Interviewer: The target is a DUF4145 domain-containing protein from Betaproteobacteria, possibly just one domain of it: MSRTNWCSEDDPHDPSVPTYFPPRVSRRKPEWLTKHPELNDYLDLFEEIYAALHADSRRLAMMGARAVIDMAMTQMAGSDQGNFTVGLNALEADRRLTQEERQLIDAAFNAGSAAMHRGHKPAIEDVNTVIDIVERVVHAEVLKKKARELAESTPKRPPRKPKTKIKVDKVAQ

The starting design is a 67-residue minibinder: SKQFSFSFLKRLYDRYKKLNNLSGDDIDFLHSVVDFFSSNSHPSKKVRKILRELRRLLKKFEKKKKQ

Computed backbone of the complex, before any changes:
Amino acid sequence: MSRTNWCSEDDPHDPSVPTYFPPRVSRRKPEWLTKHPELNDYLDLFEEIYAALHADSRRLAMMGARAVIDMAMTQMAGSDQGNFTVGLNALEADRRLTQEERQLIDAAFNAGSAAMHRGHKPAIEDVNTVIDIVERVVHAEVLKKKARELAESTPKRPPRKPKTKIKVDKVAQ
Amino acid sequence: SKQFSFSFLKRLYDRYKKLNNLSGDDIDFLHSVVDFFSSNSHPSKKVRKILRELRRLLKKFEKKKKQ
């Protein structure tokens, strides 16, 4: 984790430093993304995000990531929210975004942020962080669905449980 | 990437055409999208058409904000 925070103004072309560091691993679509046909709309967006990253088109990758967030907002609410900020509030309230993830997305997509400013190229660190967040958001929806399907496919015995919990004592506190 | 261009732009158009108002942040985002895809050489006929519709939509919202 801390390796992604490596930052230096000095170019590492210093001849005293070996240049045989492992190549930066190209980001690839996760395996789970292709296993669920209900994710086909997301799959198209993610494939363009990864293609943009491979072409070092960081602005396109960020636009794709925002489109994933827009799709998640729409699917959650059943309709468009209109305002991106209102939609982000709704995703956070529904616990689809953590507070930390929300702050990172706000920084990446604010009106004054590099992602929204014409001609500015976002730092690759920020792009990767946003993509990590949108991957997690979509993956969490798949895991919820799988958990529900597992519960439905598990054989259930007819309930024989008597209703012994009729009322809870009125606790004075 | 040409398939993504149309699908992405169409999704944005369909989402935003239904709205009465758009925030300044959303307007700035749409400008960035239109500018990016307009600078692309050799867009398909579908992409050119949807970009024109998006520009029309942007003018509509900008007019409302300056009201």

How does it sit?

Designer: With its first two helices against the target. Binder F4, F8, F29, V33, F36 and F37 cover a largely hydrophobic patch around target L60 and M63. Binder R15 and K18 form salt bridges with target D70 and D80, and binder D26 with target R66. Every structure and outcome here comes from a prediction model's assessment of the interface, with nothing measured in a lab.

Interviewer: What does F4→R/F29→I do?

Designer: Predicted affinity falls sharply, and the model finds no convincing placement. Binder F4 originally lies against target L45, E48 and L60, and binder F29 against target M63, R66 and M116. Losing either ring could be responsible.

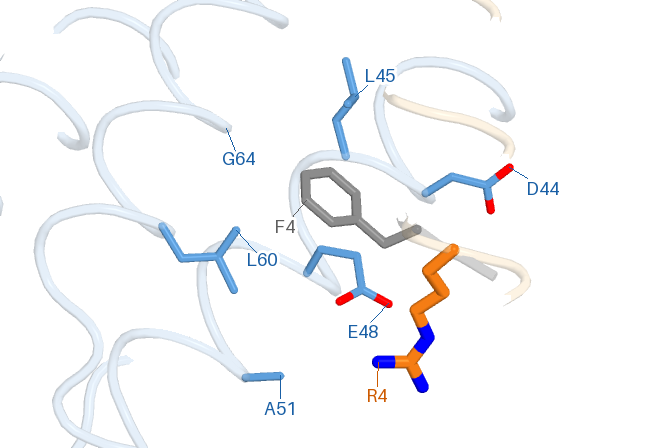
F4→R overlaid on the earlier pose near target L45, E48 and L60, with the old side chain gray, the new one orange and target residues blue. Each close-up shows one of several predicted models, with close polar atoms joined by dashes; the text goes by what most predictions agree on, which may be fewer bonds.

Interviewer: And S23→D?

Designer: That substitution is computed to be favorable and becomes the running best. In a binder loop, serine only grazes target N83. Aspartate rests against N83 and hydrogen-bonds to the backbone and side chain of target T85, probably because its carboxylate is a stronger acceptor with more reach.

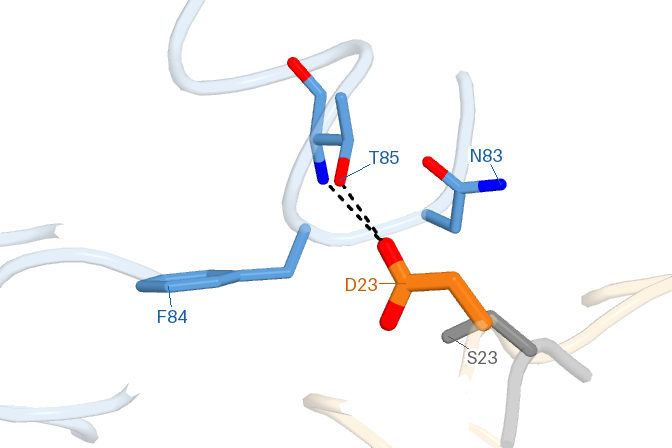
S23→D with target N83, F84 and T85.

Interviewer: What about F4→Y/D23→E/D35→A?

Designer: It comes out far behind in the prediction, with no reliable pose. Tyrosine adds a hydroxyl near target L60, and the longer glutamate may overshoot target T85. Binder D35 has no consistent contact to lose, but the three effects cannot be separated.

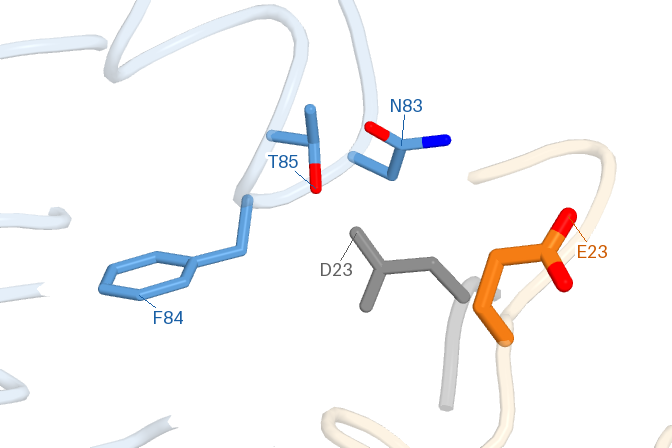
D23→E overlaid on the earlier pose, with target N83, F84 and T85.

Interviewer: How does F8→L/F29→Y/S39→E fare?

Designer: Predicted affinity rises, making this the running best. In binder helix 1, L8 touches target L60, M63 and G64, where phenylalanine touches only M63. In helix 2, Y29 keeps target R66 and exchanges M63 for S113 and M116, while E39 turns an idle position into a salt bridge with target R118. The binder shifts: its D23 bonds to target N83 instead of T85, its S32 settles against target M116 and H117, and its K18 loses target D80. The credit belongs to the set.

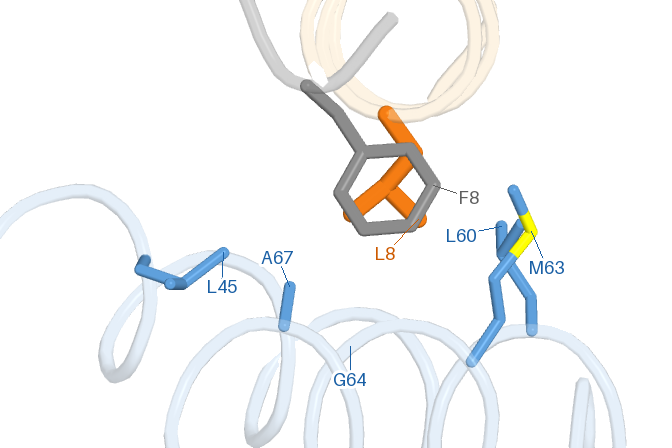
F8→L with target L60, M63 and G64.

Interviewer: Next, S5→D/D26→P?

Designer: The pair is predicted to be severely damaging, leaving the binder's position uncertain. Proline cannot keep binder D26's salt bridge to target R66 and may strain helix 2. Binder S5 only brushes target L60, though a charge there could also be costly.

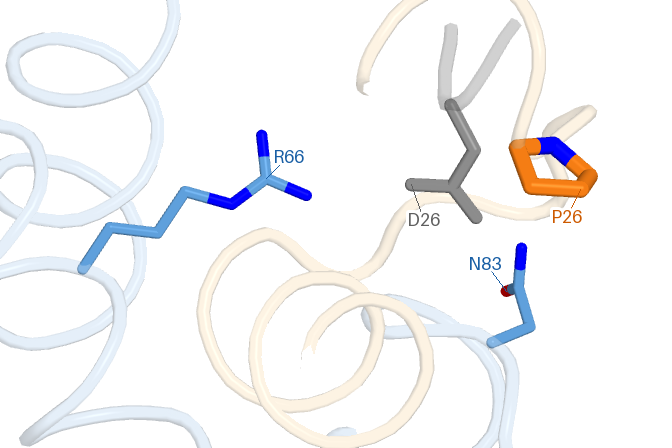
D26→P overlaid on the earlier pose, with target R66 and N83.

Interviewer: What happens with L8→Q/N40→M?

Designer: It comes out behind the running best in the prediction. Binder Q8 still touches target L60 and M63 and bonds to L60's backbone, but loses G64, and the pose moves. Binder position 40 makes no lasting contact either way, so I suspect the polar amide suits this greasy patch less than leucine does.

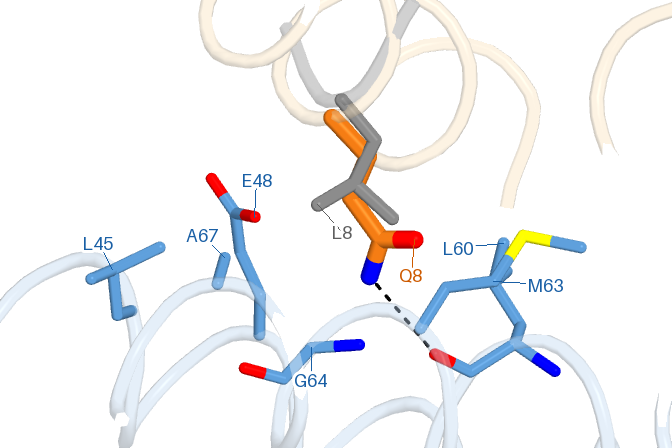
L8→Q with target L60, M63 and G64.

Interviewer: And S32→D?

Designer: That is computed to be unfavorable. The serine in binder helix 2 nestles against target M116 and H117. Aspartate hydrogen-bonds to target S113 and H117, but the binder moves and its Y29 loses target S113 and M116. The new bonds apparently do not repay the lost packing.

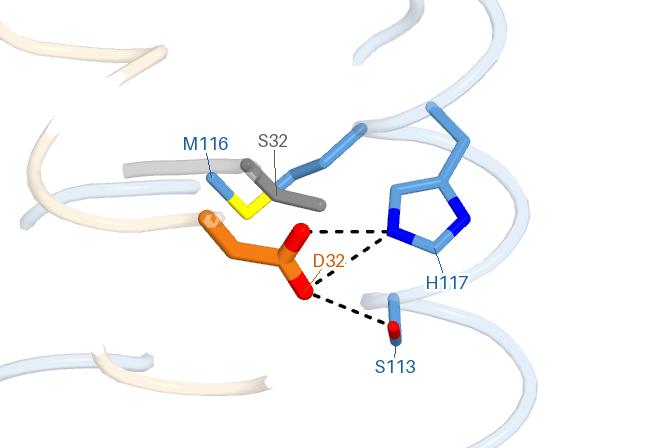
S32→D with target S113, M116 and H117.

Interviewer: What about Q3→F/G24→D/P43→L?

Designer: Predicted affinity falls. Binder F3 reaches target A52 and L60, where glutamine has no regular partner, and binder positions 24 and 43 stay disengaged. Binder D23 loses its hydrogen bond to target N83, perhaps disturbed by the new acid next door, but the contacts do not settle the cause.

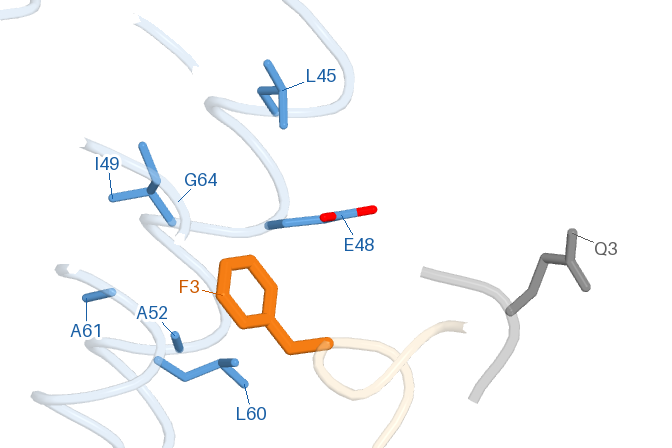
Q3→F near target A52 and L60, with the old binder overlaid on the new pose.

Interviewer: Where does R15→S/Y16→D/Y29→K land?

Designer: Far behind in the prediction, without a trustworthy pose. Serine cannot replace binder R15's salt bridges to target D70 and D80. Binder Y16, which hydrogen-bonds to target R66, and Y29, which leans on it, both lose their rings, and lysine may repel that arginine. Any of these could matter.

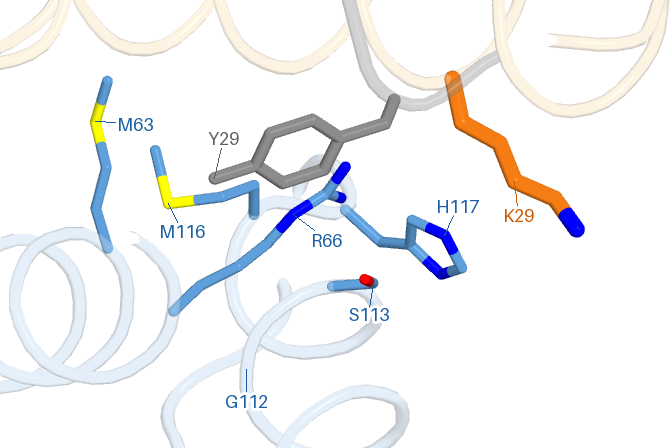
Y29→K overlaid on the earlier pose, with target R66, S113 and M116.

Interviewer: How about L12→Y/E39→D?

Designer: This step is predicted to be damaging. Binder L12 scarcely meets target M63, and tyrosine adds a hydrogen bond to that residue's backbone. Binder D39, however, loses the salt bridge to target R118. The shorter acid probably cannot reach, though tyrosine's bulk may also cost something.

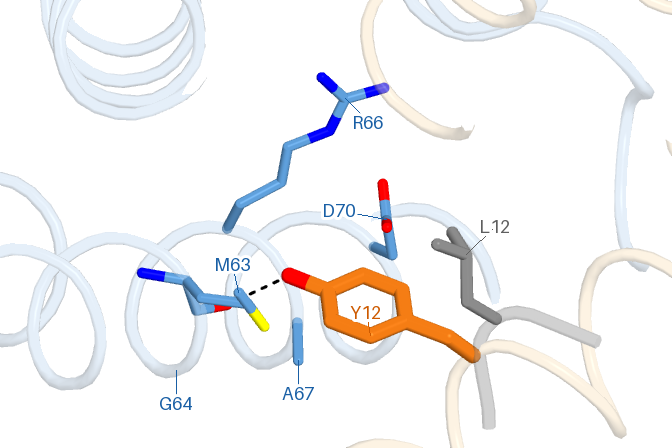
L12→Y with target M63, R66 and A67.

Interviewer: And F4→H/S32→D/F37→V?

Designer: Predicted affinity falls steeply, and no dependable pose emerges. S32→D is already unfavorable alone. Histidine is also more polar against target I49 and L60, and valine likely leaves a gap where binder F37 covers target L60 and M63.

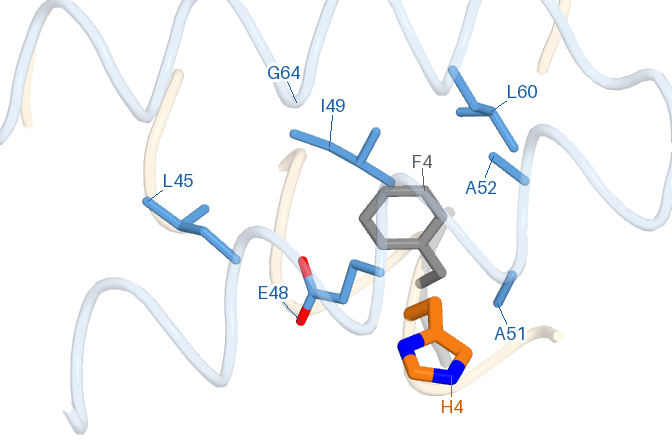
F4→H with target E48, I49 and L60.

Interviewer: What does V33→F do?

Designer: It is computed to be strongly unfavorable. Valine, in binder helix 2, fits against target M63 and M116. Phenylalanine keeps only M63, and binder Y29 loses target S113 and M116. Binder D23 and D26 pick up bonds to target T85 and F84, yet the ring seems too large for this spot and likely displaces its neighbors.

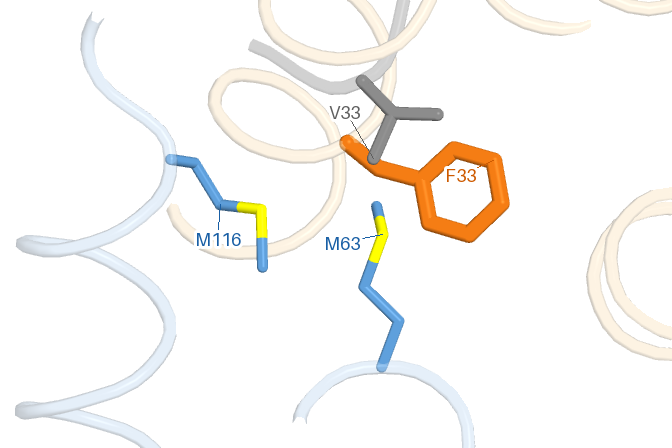
V33→F with target M63 and M116.

Interviewer: Then F4→T/R11→L?

Designer: The prediction puts it far behind. In a shifted pose, binder L11 keeps arginine's contact with target L45 and adds A67 and M71, but binder T4 retains only target E48, losing I49 and L60. That lost hydrophobic cover is a plausible cause, although losing the arginine may contribute.

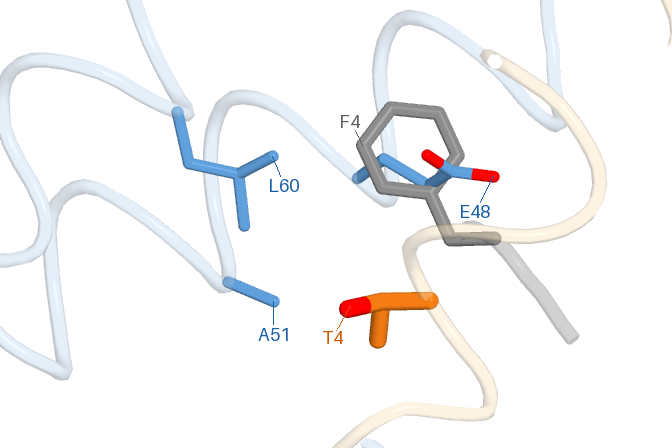
F4→T near target E48, A51 and L60, with the old binder overlaid on the new pose.

Interviewer: And L8→E/R11→L?

Designer: Predicted affinity falls a long way, with no credible placement. Glutamate would bury a charge against target L60, M63 and G64, which is usually expensive. R11→L appears in both this step and the previous one, so it remains a suspect too.

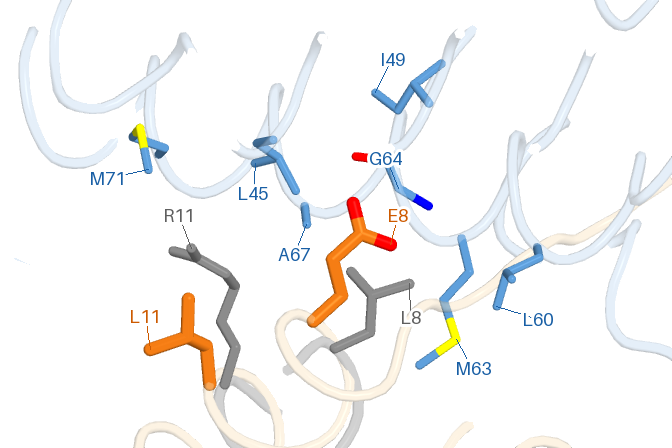
L8→E/R11→L overlaid on the earlier pose, with target L45, L60, M63 and M71.

Interviewer: What about L8→Q/R15→E/Y29→R?

Designer: That is predicted to be heavily damaging, and the model cannot place the binder with confidence. Besides making binder position 8 polar, it would set an acid against target D70 and D80 and an arginine against target R66. Both like-charge pairings probably repel.

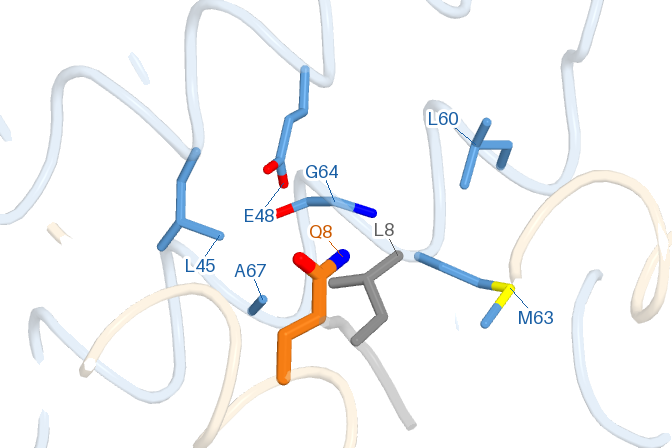
L8→Q with target L45, L60, M63 and G64.

Interviewer: How does R11→Y/R15→K fare?

Designer: It is predicted to be advantageous and becomes the running best. In helix 1, binder position 11 leaves target L45, and the tyrosine lies along A67, D70 and M71, hydrogen-bonding to D70 and the M71 backbone. Binder K15 keeps the salt bridge to target D70 but gives up D80 and G82. The pose shifts, so the backbone of binder S5 and F6 bonds to target E48, while binder L8 loses target L60 and G64 and binder Y16 loses target R66. Tyrosine's mix of packing and bonding may explain the gain, but neither substitution is tested alone.

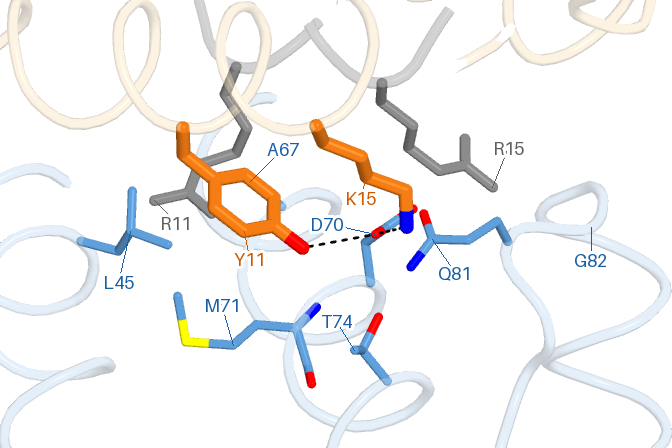
R11→Y/R15→K with target A67, D70, M71 and G82.

Interviewer: Which design is best overall?

Designer: That one, which is far ahead of the start in the prediction and has a confidently modelled interface. It carries F8→L/R11→Y/R15→K/S23→D/F29→Y/S39→E: SKQFSFSLLKYLYDKYKKLNNLDGDDIDYLHSVVDFFSENSHPSKKVRKILRELRRLLKKFEKKKKQ

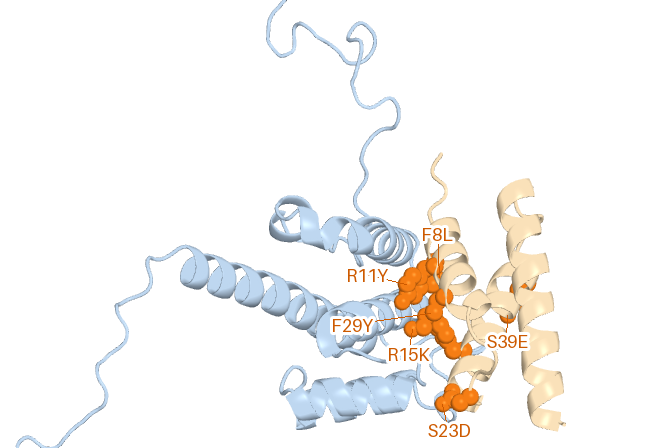
The final complex, with the target pale blue, the binder pale orange and side chains that differ from the start as orange spheres.

Interviewer: So what does this target want from a binder?

Designer: The predictions favor hydrophobic cover of the right size over target L60 and M63, from binder L8, a compact V33, and aromatic F36 and F37. Binder Y11 and Y29 combine packing with hydrogen bonds, to target D70 and M71 and to the M63 backbone respectively. Around that core, they favor complementary charges: a basic binder residue 15 for target D70, binder D26 for target R66, and the longer acid, E39, for target R59 and R118. Binder D23 supplies an acceptor for the target loop at N83.

They also favor keeping binder F4, which ends up against target A51, although it is never replaced alone. Avoid a bulky ring at binder position 33 and aspartate at 32. The combined steps also argue against polar side chains at binder position 8 and like charges facing target R66 or D70. An added hydrogen bond is no guarantee of higher predicted affinity, especially when packing is lost with it.